# Tuning a nanobody against a Streptomyces LuxR-type regulator

The target is a LuxR C-terminal-related transcriptional regulator from an unclassified Streptomyces, possibly just one domain of it: MTEQRCCEFCGAPTRPGPALAEAVANVHKALGEAQDALEAQEQLIQDLRAAAKPPLSEEGLAARAALDLLTARERQILVLISQGNSNRRVAKALGISEKTVKNHLSAVFTKAGVSDRTQAVVLGIRGGIVSLG

The starting binder is a 119-residue nanobody: QVQLQESGGGLVQAGGSLRLSCAASGITFSNAALAWYRQTPGKQRERIAIISSDGDTNYVDSVKGRFTISRDDAKNTMYLQMNSLIPEDTAVYYCNLYKFEGIRLLNFWGRGTQVTVSS

Folding the sequences together gives this model.
């Protein structure tokens, strides 16, 4: 064998250079983190459905009331991200820019007292805006 | 042990003012959202004012311009200034604190204080 093994599909070397290897590793890390977040979200949804609790629990009432601070557009965006849509998909579905979606999400975070997307989705589920009624 | 305690309720004539306080122990306000609710018999609690951890506020329309929520995180106390009171403001007023720890929602309520507005 006189050459390194190459990818059958493109003919590129099977071991990329240091910069490309780092970029590939960063993508794998990001995909793993996204997968972990999705799995946590799915498990939380399943747990809430299995509990089958009354919609007016004190925790649910407080979560619902925090969500009542949101504008109709902000609630709409929260529902869409809770369904697993990226900011790009939400922007496309609503006919607005991704920047506008990000601005609405920032407002959701501030108003609802949450620090990230996962907490916002949890709040939406507990407050009954997503699947729990 | 976390406790929220309201004070400042009572009887007041229409057009008058009251200031409610909510003091917390066993938990700090840092990174917490704070709210005032009210409830009349037979009805669901209504959130009337909320203040975020960075000081943004929001009010329901029925109290906008008359009520002001504020927080003093150094004193671990939240306030509701109620001006131009009307008989429809008669209710039990509750303070509420919620904050996230990770994905867990921590949620606490006070015992409530009665506000009665006579015509």

The site is mostly helical. One stretch of the target runs from acidic Glu58 and Glu59 to nonpolar Ala65, Ala66 and Leu69. Another runs from Thr110 through a loop to Gln119, Val122, Leu123 and Arg126. Numbering is sequential along each chain and follows no antibody scheme.

Every structure and effect here is a prediction, and none rests on a binding measurement. Each variant makes one substitution in the parent, the best nanobody so far.

## CDR2 beside target Thr110 and Lys111

What comes of changing aspartate 54 to glutamate in CDR2? Predicted affinity is higher, and this variant becomes the parent. Asp54 only grazes target Thr110, whereas Glu54 rests against it, probably because the extra methylene adds reach. Elsewhere, binder Tyr37 gains a hydrogen bond to the backbone of target Leu61, and binder Asn58 meets target Asp68, so the benefit may not be purely local.

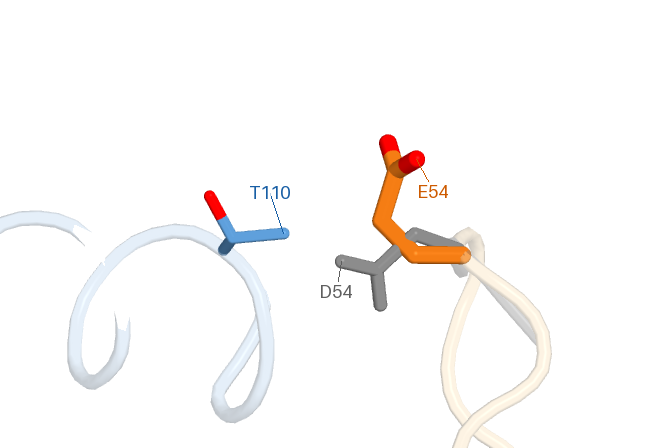
Aspartate 54 to glutamate, with the old side chain in gray, the new one in orange and target Thr110 in blue. The close-ups each come from a single predicted structure, whose polar contacts are dashed; some don't hold up in repeat predictions, and the text doesn't count them.

How does serine 52 to arginine fare in the same loop? It is predicted to be strongly deleterious, so the serine stays. Ser52 sits against target Lys111, but the arginine variant cannot be placed reliably. A long, positive side chain may be hard to fit beside that lysine.

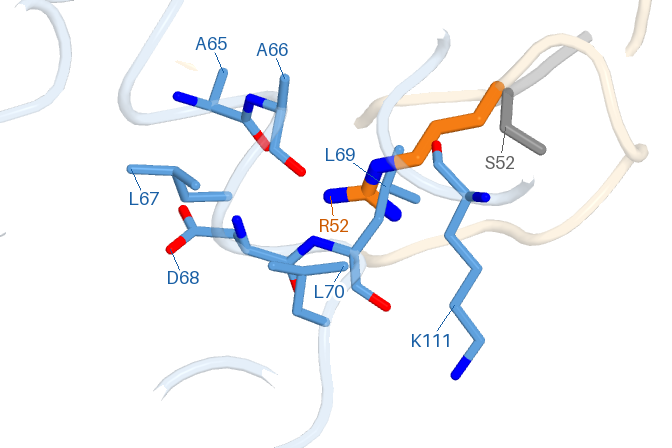
Serine 52 to arginine, overlaid on the parent's pose, with target Ala65 through Leu70 and Lys111.

## Around the target's loop

Does changing phenylalanine 100 to leucine in CDR3 matter? It does: predicted affinity is lower, and the parent stands. Phe100 lies against target Val114, Gln119, Val122 and Leu123, a largely nonpolar patch. The leucine variant yields no trustworthy pose, so we can only infer that a smaller side chain covers this patch less well than the ring.

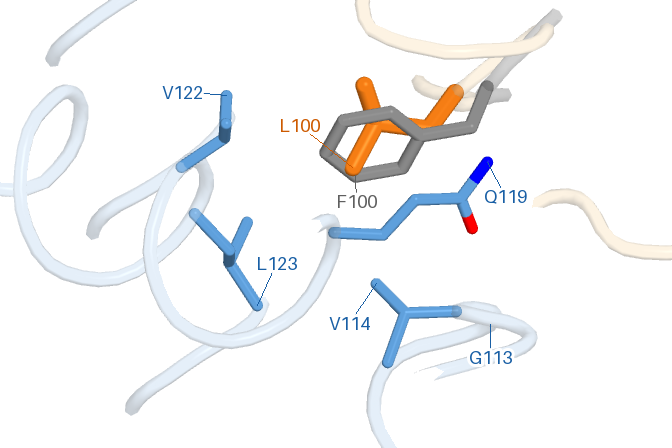
Phenylalanine 100 to leucine, with target Gly113, Val114, Gln119, Val122 and Leu123.

What about asparagine 31 to serine, over in CDR1? The substitution is predicted to be neutral and is not kept. Both residues merely brush target Gly113, which suggests that this position contributes little.

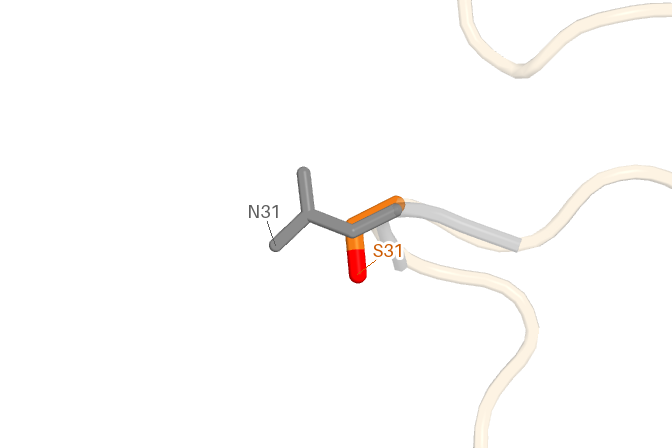
Asparagine 31 to serine, with no target residue near enough to be drawn.

Back in CDR3, what follows from phenylalanine 100 to aspartate? Predicted affinity drops, and Phe100 is retained. Asp100 still touches target Val114, makes a backbone-to-backbone hydrogen bond with target Gly113, and bonds to both the backbone and side chain of target Ser115. However, the ring's contacts with target Gln119, Val122 and Leu123 vanish.

Binder Gln44 and Ser52 pick up contacts elsewhere, while binder Tyr98 loses its hydrogen bond to the backbone of target Ala112. The new bonds apparently cannot repay the lost packing and the cost of drawing a charge out of water.

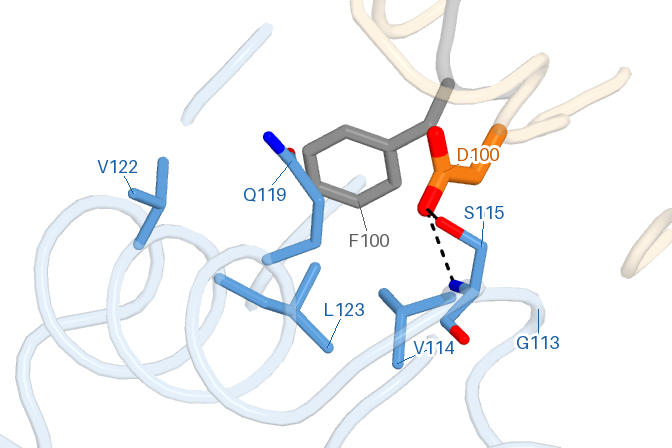
Phenylalanine 100 to aspartate, with target Gly113, Val114, Ser115, Gln119, Val122 and Leu123.

Where does serine 52 to threonine leave the design? Its predicted affinity is below the parent's, so it is set aside. No dependable pose shows what becomes of the serine's contact with target Lys111. Threonine adds only a methyl group, but branching so near the backbone may fit poorly here.

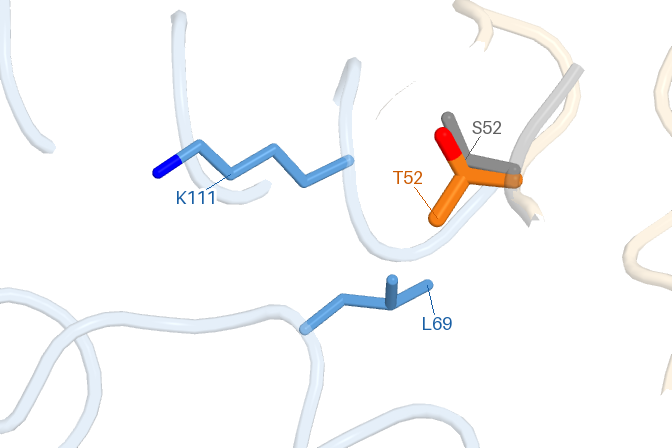
Serine 52 to threonine, overlaid on the parent's pose, with target Leu69 and Lys111.

## CDR3 along the target's helices

What is the effect of tyrosine 98 to leucine? It is predicted to be beneficial, and Leu98 joins Glu54 in the parent. Tyr98 contacts target Ala66 and Leu123 and hydrogen-bonds to the backbone of target Ala112. Leu98 gives these up and settles against target Ala62.

Meanwhile, binder Gln44 gains a contact with target Leu61, and binder Leu105 with target Arg126. One reading is that the smaller side chain lets the surrounding surfaces fit together better, outweighing the lost hydrogen bond.

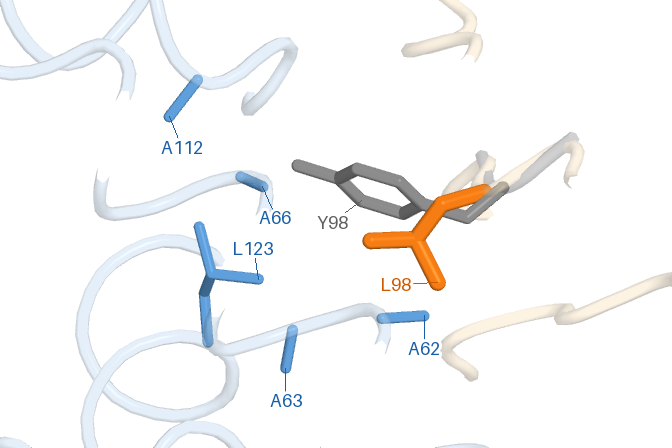
Tyrosine 98 to leucine, with target Ala62, Ala63, Ala66, Ala112 and Leu123.

Further along CDR3, what does glycine 102 to aspartate do? Predicted affinity is essentially unchanged, and the glycine remains. Either residue hydrogen-bonds to target Gln119 through its own backbone, an interaction that needs no side chain. Binder Gln44 loses touch with target Leu61 at no evident cost.

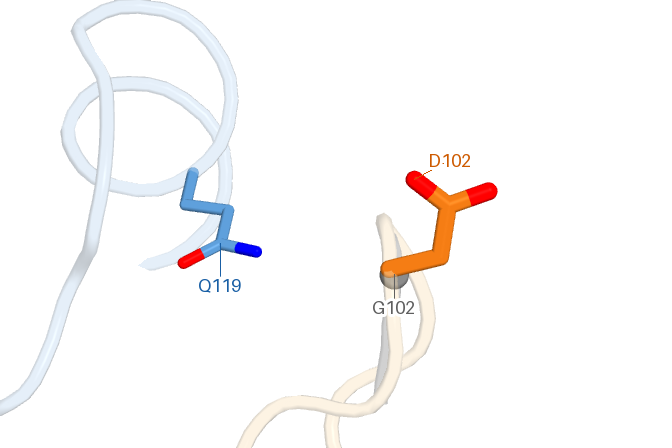
Glycine 102 to aspartate, with target Gln119.

And glycine 102 to valine? This one is predicted to be deleterious and is dropped. The backbone bond to target Gln119 survives and binder Gln44 leaves target Leu61, just as with aspartate, so the contacts do not explain the difference. Perhaps valine's branched side chain strains a loop shape that glycine and aspartate can both adopt.

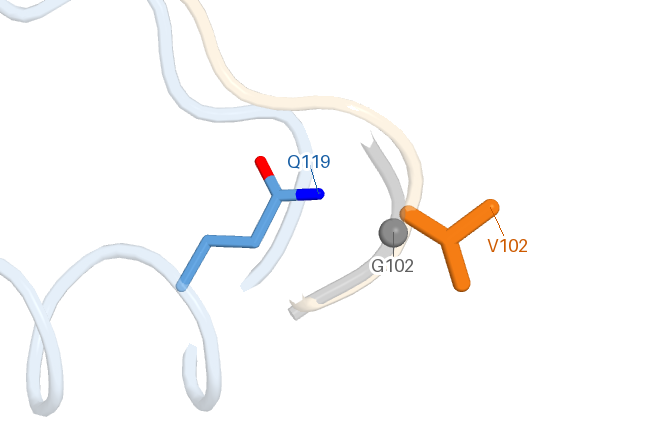
Glycine 102 to valine, with target Gln119.

## CDR2 near target Leu69

How does the design respond to threonine 57 to phenylalanine? The predicted effect is neutral, and the parent is unchanged. Despite its size, the ring only skims target Leu69, as the threonine does, while binder Asn58 stops packing against target Asp68. Nonpolar bulk seems to offer little where it hardly reaches the target.

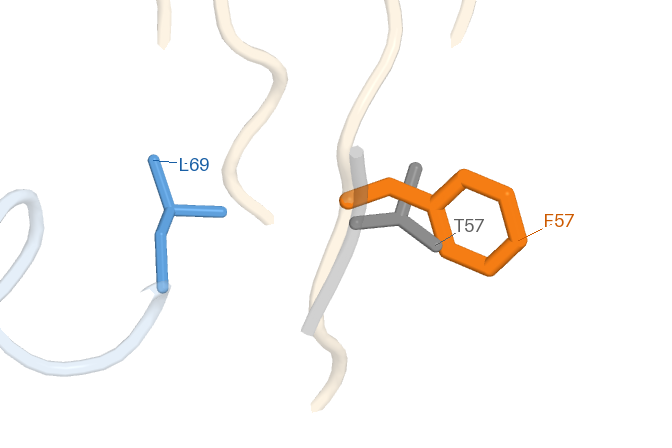
Threonine 57 to phenylalanine, with target Leu69.

What happens on changing serine 52 to asparagine? Predicted affinity rises, and Asn52 is carried forward. Where Ser52 simply leans on target Lys111, Asn52 hydrogen-bonds to that residue's backbone and also reaches target Leu69. Packing is lost between binder Gln44, Asp56 and Asn58 and target Leu61, Lys111 and Asp68, respectively.

The compact amide plausibly has the length and geometry to link both stretches of the site. That would fit serine being too short, threonine awkwardly branched and arginine too large.

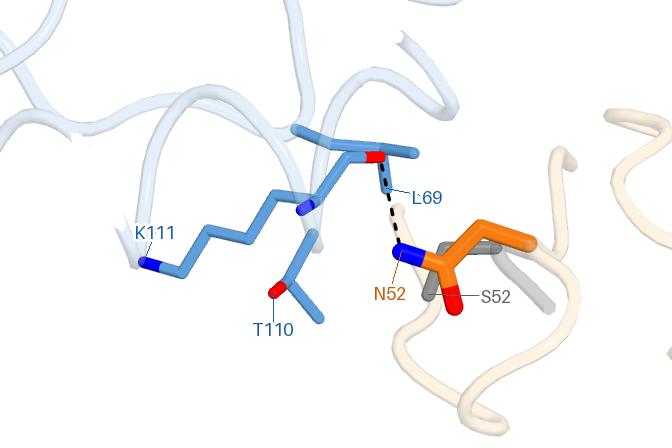
Serine 52 to asparagine, with target Leu69, Thr110 and Lys111.

## Along the target from Glu58 to Leu69

What does leucine 105 to glutamate bring to CDR3? It lowers predicted affinity, so Leu105 stays. The leucine touches target Glu59, Leu123 and Arg126. Glu105 keeps only the arginine, with which it forms a salt bridge. That pairing seems not to make up for the lost packing, and the negative charge of target Glu59 may also work against it.

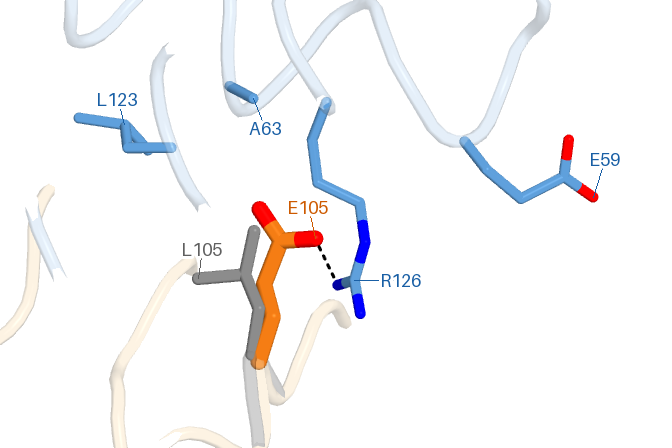
Leucine 105 to glutamate, with target Glu59, Ala63, Leu123 and Arg126.

Does asparagine 58 to lysine in CDR2 make a difference? Predicted affinity holds about level, and the substitution is not adopted. Both residues hydrogen-bond to the backbone of target Asp68, and the lysine forms no salt bridge with its acidic side chain. Binder Gln44 regains contact with target Leu61 without a clear benefit.

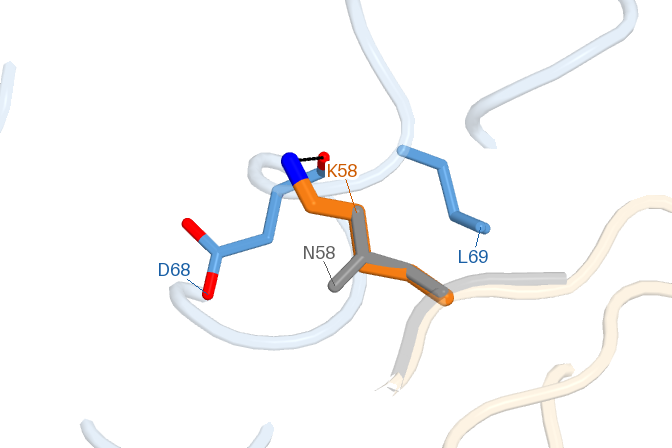
Asparagine 58 to lysine, with target Asp68 and Leu69.

How does isoleucine 50 to valine, also in CDR2, turn out? It is predicted to be deleterious, and the parent keeps Ile50. The isoleucine covers target Ala65, Ala66 and Leu69, while valine, one carbon smaller, misses Ala66. Binder Tyr37 and Gln44 gain hydrogen bonds to the target backbone at Ala62 and Leu56, and Gln44 touches target Leu61. Close packing at position 50 appears to matter more than these framework gains.

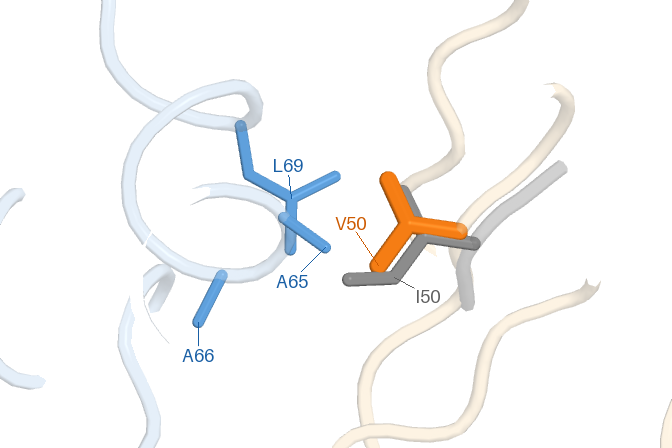
Isoleucine 50 to valine, with target Ala65, Ala66 and Leu69.

What results from asparagine 107 to leucine in CDR3? Predicted affinity is lower, and Asn107 remains. The asparagine lies against target Glu59, and leucine touches both Glu59 and Glu58. Binder Trp109 also gains a hydrogen bond to target Glu58, and binder Asn58 packs against target Asp68. These added contacts do not account for the decline, though a nonpolar group may hinder hydration of the two glutamates.

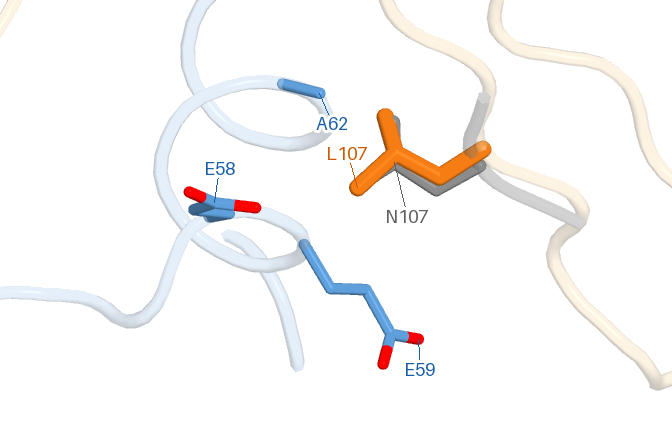
Asparagine 107 to leucine, with target Glu58, Glu59 and Ala62.

## The whole interface

The best design overall combines aspartate 54 to glutamate, tyrosine 98 to leucine and serine 52 to asparagine: QVQLQESGGGLVQAGGSLRLSCAASGITFSNAALAWYRQTPGKQRERIAIINSEGDTNYVDSVKGRFTISRDDAKNTMYLQMNSLIPEDTAVYYCNLLKFEGIRLLNFWGRGTQVTVSS

Its predicted affinity is much higher than that of the starting nanobody, although confidence in the modelled interface is only moderate.

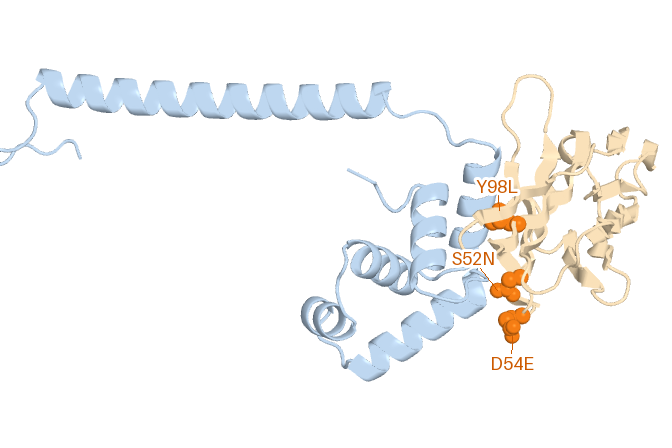
The final complex, with the target in pale blue, the binder in pale orange and the side chains of binder Asn52, Glu54 and Leu98 as orange spheres.

Against this target, the predictions favor a binder built on well-fitted nonpolar side chains: isoleucine at 50 over target Ala65, Ala66 and Leu69, a phenyl ring at 100 on the patch around target Val122, and leucine at 105 reaching target Leu123 and Arg126. At binder position 98, they prefer leucine to the larger tyrosine.

Around that core, they favor polar residues of suitable reach: binder Asn52 for the backbone of target Lys111, binder Glu54 for target Thr110, and binder Asn107 beside target Glu59. Binder position 102 bonds through its backbone and accepts glycine or aspartate, while the substitutions tried at 31, 57 and 58 make little difference.

In the binder, the predictions argue against arginine or threonine at 52, valine at 102, leucine at 107 and smaller side chains at 50 or 100. They also disfavor trading the packing at 100 or 105 for an acidic group, even one that makes new hydrogen bonds or a salt bridge.